# A minibinder for a SinR/xre family transcription regulator

The target is a SinR/xre family transcription regulator from Bacillales.

Target sequence: MLNKRLSLLRKEHNLKQEELAKILGVARTTYGMYEQGKRNPDYETLQKIADYFNVTADYLLGRSDDPNQNEDENFDPLEELKQFMIENNMQGTDLGFYDIEKWKQLSREDIEDVKKHFEYVLHRARERNKENK

Starting binder sequence: NPPIPVDVVFFELNRREVEELIEELKRRGIPFLIFSLEDEGEEYFFFLMFDENGIVIVAVRLIPD

Folding the sequences together gives this model.
């Protein structure tokens, strides 16, 4: 799986094997063996490949079909937010999804902070309702 | 990386004013997420967006015209 995905990414970026080998700091013949499946890159080289193409190691290893999965292969910031909204009986709309990439790049820590601020907002809204009775 | 700052702003708006807010955000090219909630007979809208400093949550309680 790695050898096929590596070849695909290289071709999509219009790179020759020699050029990518130079970027990775490996001999061209060693790189050729990666794409032939005759040799696997070590961990450092695998990380360089993932970083260069902006994909996860899990995608390269065939553990995921999504090249943009983070270290936690199940972490999806928008899905986390969606689940939080469902749990709080909120309905989302498709309005305003213009910059979905910014939302997908949020860390788990960022999403937990957004959830905490939402919990505060909901609490405050419910307290104001009690006062207006 | 430090957490992205999150700010909260509260409004009470009627439905026409909510629609105007949506149209103004679109006109300015400001991307946003919007969620609605009905709770104890009250209707709320929550707008989530990025500004230059981080994330802003605009909480709106819907009021009659």
């Amino acid at each position: 799986m790695l050898n096929k995905r590596l070849s695909l990414l290289r071709k999509e970026h219009n790179l020759k094997q020699e050029e990518l080998a130079k970027i990775l700091g490996v001999a061209r013949t060693t790189y050729g063996m990666y794409e032939q499946g005759k040799r696997n890159p070590d961990y450092e080289t695998l990380q360089k490949i993932a970083d260069y193409f902006n994909v996860t190691a899990d995608y390269l290893l065939g553990r995921s079909d999504d090249p943009n999965q983070n270290e936690d292969e199940n972490f999806d910031p928008l899905e986390e937010l969606k689940q939080f909204m469902i749990e709080n009986n909120m309905q989302g709309t498709d309005l305003g999804f213009y910059d979905i990439e910014k939302w997908k790049q949020l860390s788990r820590e960022d999403i937990e902070d957004v959830k905490k601020h939402f919990e505060y907002v909901l609490h405050r809204a419910r307290e104001r309702n009690k006062e207006n009775k | 990386n430090p957490p992205i700052p999150v700010d909260v702003v509260f409004f009470e708006l009627n439905r026409r004013e909510v629609e105007e807010l949506i149209e103004e955000l679109k006109r300015r090219g400001i991307p946003f997420l919007i969620f609605s909630l009905e709770d104890e007979g009250e209707e709320y809208f929550f707008f989530l967006m990025f500004d230059e400093n981080g994330i802003v949550i605009v909480a709106v309680r819907l009021i009659p015209d």

All structures and binding outcomes here are computed predictions, with no measured affinities behind them.

## Binder strands against the target's helices

The first variant combines D39E and Y44W, and it is predicted to boost binding. On binder strand 2, Glu39 preserves the salt bridge to target Arg126. On strand 3, Trp44 keeps tyrosine's contacts with target Ala125 and Asn129 and adds packing against Arg128, plausibly through its broader ring. Both swaps enter the parent, the best design so far.

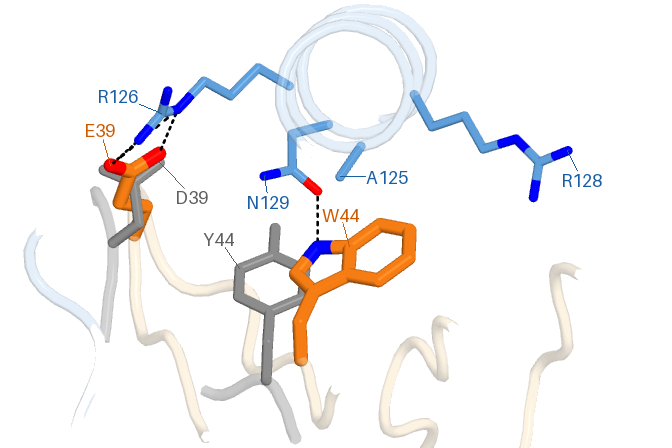
Y44W and D39E beside target Ala125, Arg126, Arg128 and Asn129, with old side chains gray, new ones orange and target residues blue. Dashes in these pictures mark polar contacts in a single prediction; the text counts only contacts that most of the models share.

With F10D and F35V, predicted affinity decreases. On strand 1, Asp10 gains a salt bridge to target Arg124 but gives up phenylalanine's packing on Val121, Arg124 and Arg128. Val35, on strand 2, keeps the same neighbors with less bulk. Either change could reduce buried nonpolar surface.

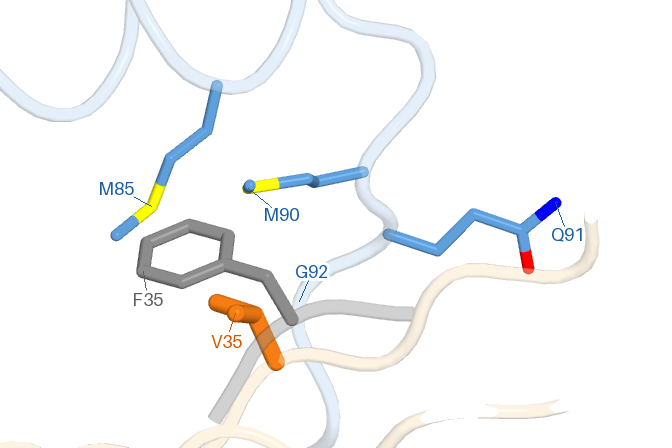
F35V near target Met85, Met90, Gln91 and Gly92.

A variant carrying K26L, F46L and F50L ranks lower. Leu26, on the binder's helix, reaches target Phe97. On strand 3, Leu50 retains its partners, but Leu46 loses target Val121 and Leu122, suggesting that leucine underfills this hydrophobic site.

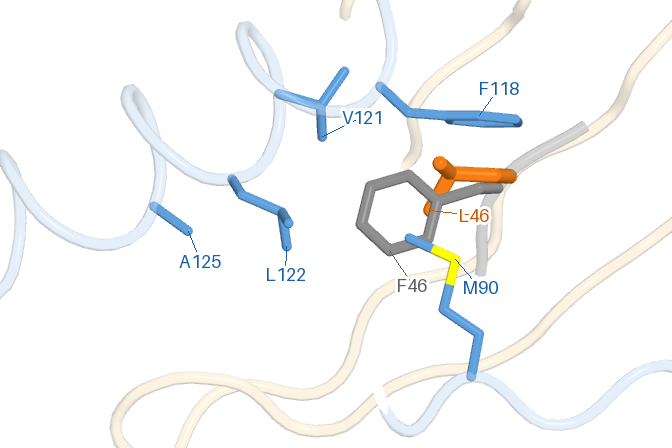
F46L among target Met90, Phe118, Val121, Leu122 and Ala125.

## Along the target's loop

K26R alone leaves predicted affinity about the same. Lysine only grazes target Leu95, whereas arginine hydrogen-bonds to its backbone. The bond brings no evident benefit, perhaps because water competes for it, and the parent keeps Lys26.

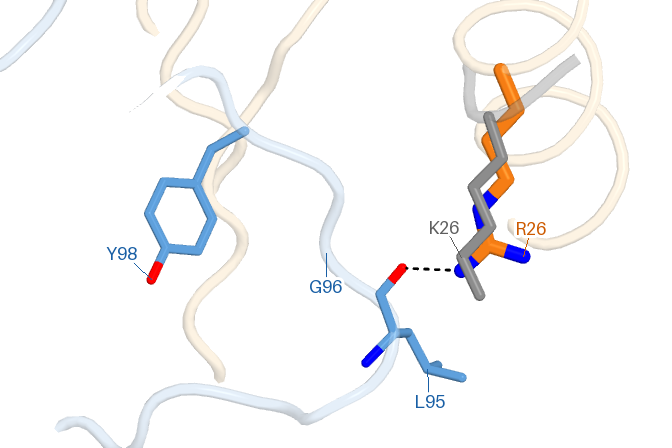
K26R near target Leu95, Gly96 and Tyr98.

P31S comes out ahead in the prediction. Proline on strand 2 packs against target Tyr98 and Asp99; serine instead hydrogen-bonds to their backbone and to Trp103. Unlike proline, serine can donate hydrogen bonds, which probably suits these polar groups. This isolated swap joins the parent.

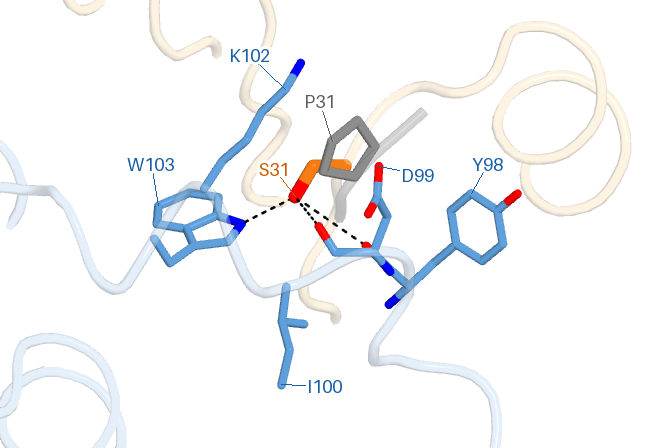
P31S beside target Tyr98, Asp99, Ile100, Lys102 and Trp103.

Together, F32L, E40F and L48A are predicted to diminish binding. Leu32 loses strand 2's packing on target Gly96 and Tyr98, along with a backbone hydrogen bond to Tyr98. In a binder loop, Phe40 trades a salt bridge with target Lys133 for contact with Asn129. Ala48, on strand 3, still meets target Trp103 and Phe118 but offers less surface. Any of these could contribute.

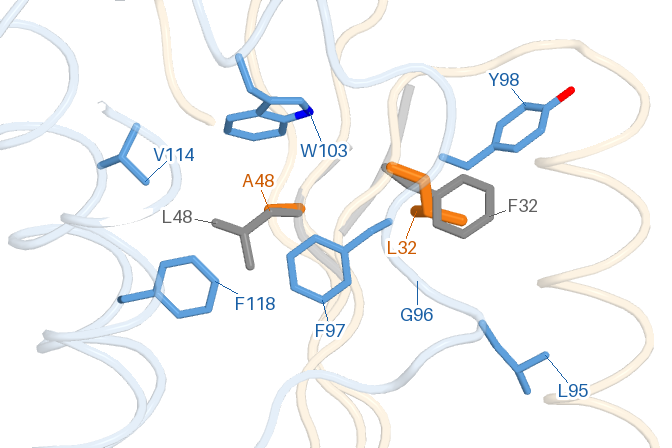
F32L and L48A with target Leu95 through Tyr98, Trp103, Val114 and Phe118.

Pairing K26R with F35L gives a variant predicted to bind more weakly. Arg26 again bonds to the backbone of target Leu95, here replacing contact with Tyr98. Leu35 keeps target Met85 and Met90 and reaches Phe118, but leaves Gln91 and Gly92. Since K26R was neutral in an earlier parent, losing the ring at 35 is the likelier cause.

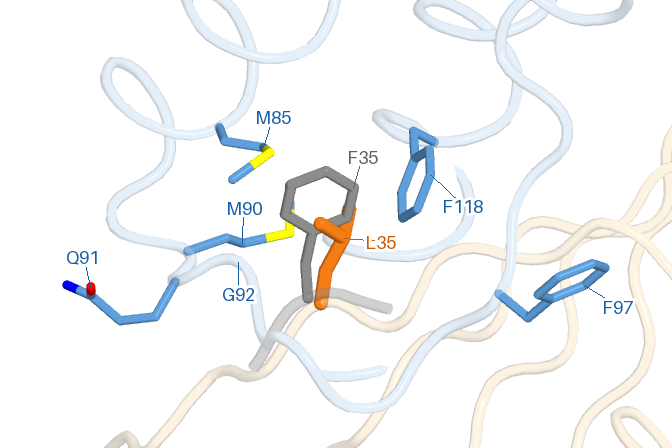
F35L among target Met85, Met90, Gln91, Gly92, Phe97 and Phe118.

## The hydrophobic face and its rim

The combination of L37E, I57N and R61A ranks far lower. Glu37, on strand 2, gains a salt bridge to target Arg126 but loses Asn89. On strand 4, Asn57 keeps target Val121 while losing His117 and Phe118, and Ala61 gives up only marginal contacts. Placing polar side chains against nonpolar surface is probably costly.

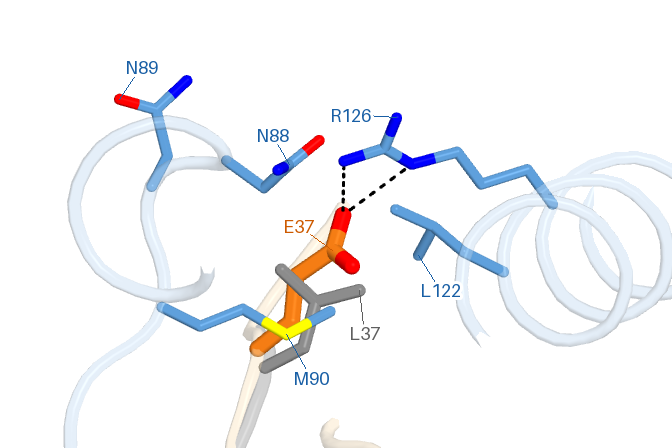
L37E near target Asn88, Asn89, Met90, Leu122 and Arg126.

Predicted affinity decreases with S31P, E42S and F50L. Restoring Pro31 removes serine's hydrogen bonds, undoing an earlier gain. On strand 3, Ser42 hydrogen-bonds to target Asn129 in place of packing, and Leu50 loses target Leu106. The reversion may explain much of the decline, though it is not isolated here.

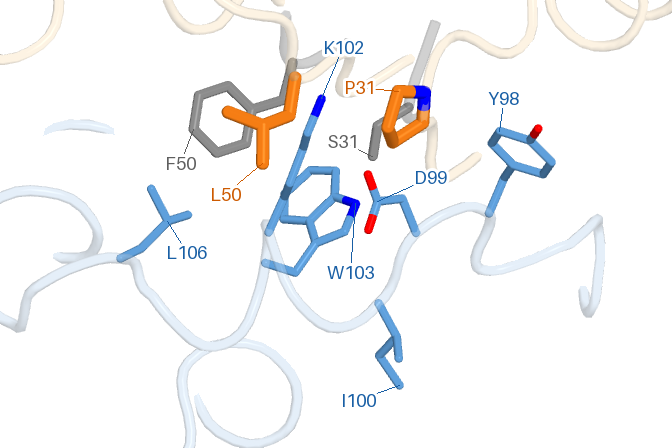
S31P and F50L beside target Tyr98, Asp99, Ile100, Lys102, Trp103 and Leu106.

A variant with V6I, F32Y and L33M ranks about level with the parent. Ile6, on strand 1, extends from target His117 to Asp113 and Val114. On strand 2, Met33 exchanges target Phe97 for Leu78, while Tyr32 bonds to the backbone of Leu95 but loses the backbone bond to Tyr98. Gains and losses may cancel, and none of the swaps is kept.

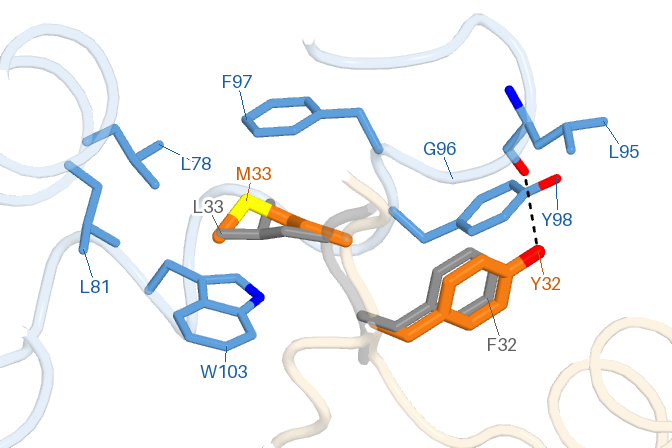
F32Y and L33M with target Leu78, Leu81, Leu95 through Tyr98 and Trp103.

S31E, E42Q and L48F together come out behind in the prediction. Glu31 loses the hydrogen bond to target Trp103 and puts a negative charge near Asp99. Gln42 still packs on target Asn129, and Phe48 adds Leu81, Met85 and Val114. Charge repulsion may outweigh the extra packing, or the larger ring may crowd its site.

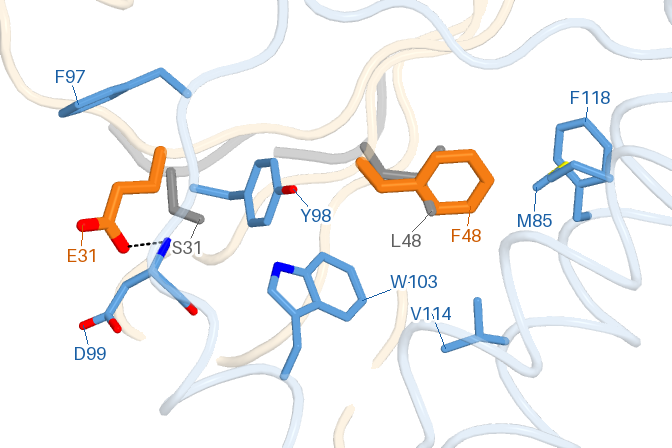
L48F and S31E with target Met85, Phe97, Tyr98, Asp99, Trp103, Val114 and Phe118.

With S36L, E40D and I57Y, predicted binding is essentially unchanged, so the parent stays. Leu36 keeps strand 2's backbone bond to target Gln91, which needs no particular side chain. The shorter Asp40 loses the salt bridge to target Lys133. Tyr57 preserves isoleucine's packing and hydrogen-bonds to target His117, suggesting room for a ring.

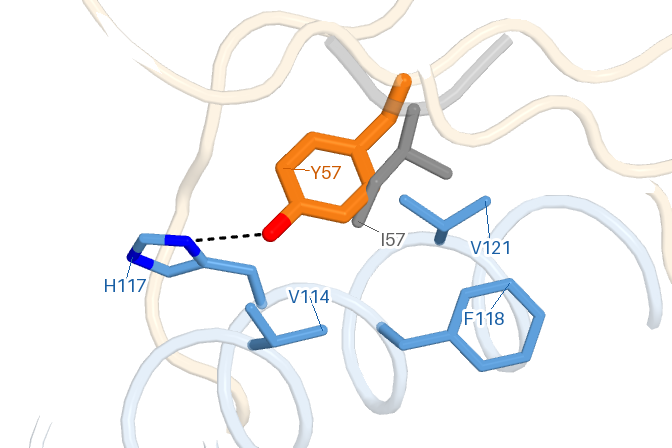
I57Y against target Val114, His117, Phe118 and Val121.

The pair F10Q and E40S is predicted to diminish binding. Gln10 merely brushes target Arg124, and Ser40 cannot form the Lys133 salt bridge. As with F10D, binder Trp44 also loses target Arg128 and Asn129, hinting that Phe10 supports the neighboring packing.

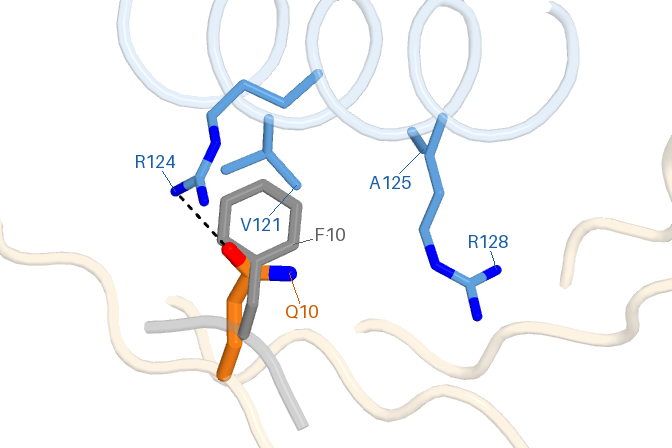
F10Q near target Val121, Arg124, Ala125 and Arg128.

## Around target Trp103 and Phe118

Combining V6I, L33M and F50W is predicted to boost binding. Ile6 again adds target Asp113 and Val114. Flexible Met33 leaves target Phe97 but keeps Trp103 and reaches Leu78, Leu81 and Tyr98. Trp50 presents a larger ring to the same target residues, Lys102, Trp103 and Leu106. Fuller packing is a plausible explanation, but the first two swaps previously came with F32Y, so Trp50 cannot take sole credit. All three enter the parent.

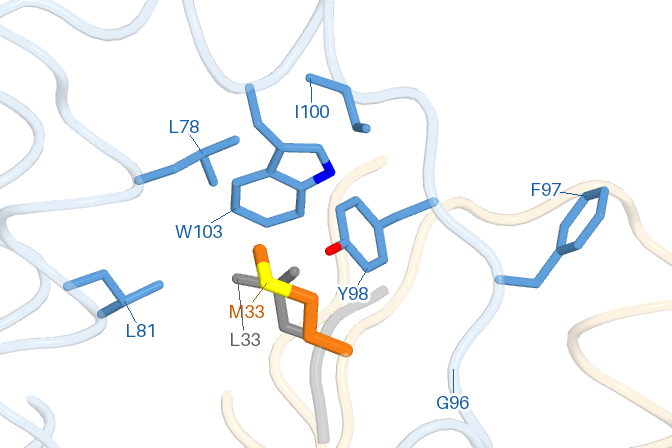
L33M among target Leu78, Leu81, Gly96, Phe97, Tyr98, Ile100 and Trp103.

D51E makes no appreciable difference to predicted affinity and is not kept. In this binder loop, aspartate scarcely reaches target Lys102 and glutamate makes no lasting contact, so little is at stake.

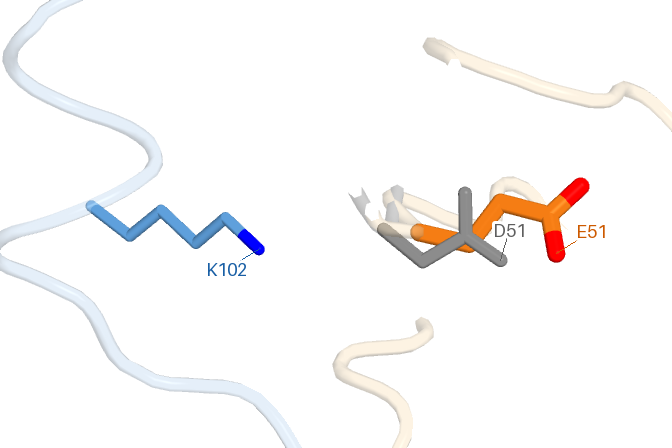
D51E near target Lys102.

The variant with L37P, E42K and F46L is predicted to bind more weakly. Pro37 loses target Asn89, Lys42 leaves Asn129, and binder Glu39 loses its salt bridge to Arg126. Proline may distort strand 2. Leu46 keeps all of phenylalanine's partners this time, so the contacts do not show whether it contributes.

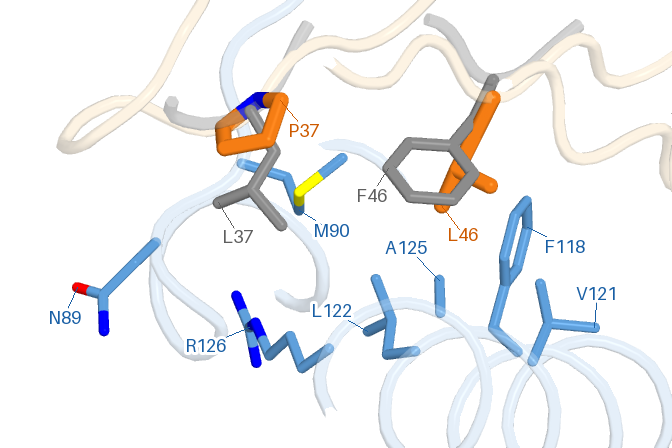
F46L and L37P with target Asn89, Met90, Phe118, Val121, Leu122, Ala125 and Arg126.

With I6K, E42R and L48Q, predicted affinity decreases sharply. Lys6 loses its packing on target Asp113, Val114 and His117, while Arg42 still meets Asn129. Gln48 leaves target Leu81 and Val114 and sets a polar amide against Trp103 and Phe118. Lost hydrophobic contact at 6 and 48 is the likely cost.

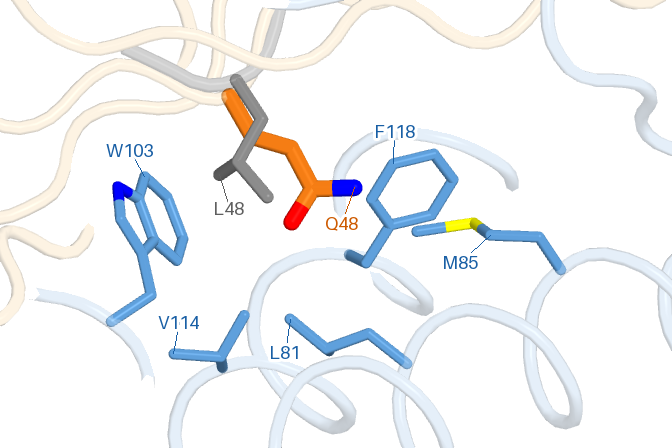
L48Q among target Leu81, Met85, Trp103, Val114 and Phe118.

## What this target wants from a binder

The best design carries V6I, P31S, L33M, D39E, Y44W and F50W. It ranks far higher than the start, with a confidently predicted interface.

Final binder sequence: NPPIPIDVVFFELNRREVEELIEELKRRGISFMIFSLEEEGEEWFFFLMWDENGIVIVAVRLIPD

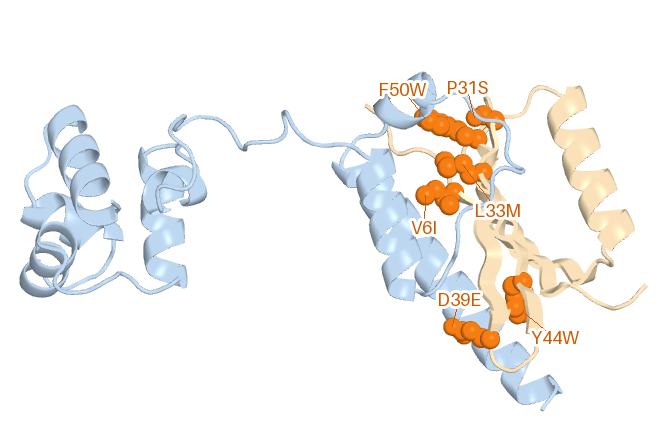
The final complex, with the target pale blue, the binder pale orange and side chains changed from the start as orange spheres.

The predictions favor a broad hydrophobic sheet, although most swaps were tested in groups. Binder Met33, Leu48 and Trp50 surround target Trp103, while Phe35, Leu37 and Phe46 cover Met90. Binder Ile6, Val8, Phe10 and Ile57 line the target helix bearing His117 and Val121, with Trp44 farther along at Ala125 and Arg128. Aromatic rings appear preferable at 10, 35, 44, 46 and 50, and sizeable nonpolar side chains at 6, 33, 37, 48 and 57.

Polar contacts are favored in specific places. Binder residues 32, 34 and 36 pair through their backbones with the target's loop, and an acid at 39 meets target Arg126. The best-isolated preference is serine over proline at binder position 31, where it hydrogen-bonds to target Asp99's backbone and Trp103.

The predictions argue against shrinking the rings, putting charges or amides on the hydrophobic face, or placing an acid beside target Asp99. An added salt bridge or hydrogen bond is no assurance of tighter predicted binding, especially when it displaces packing.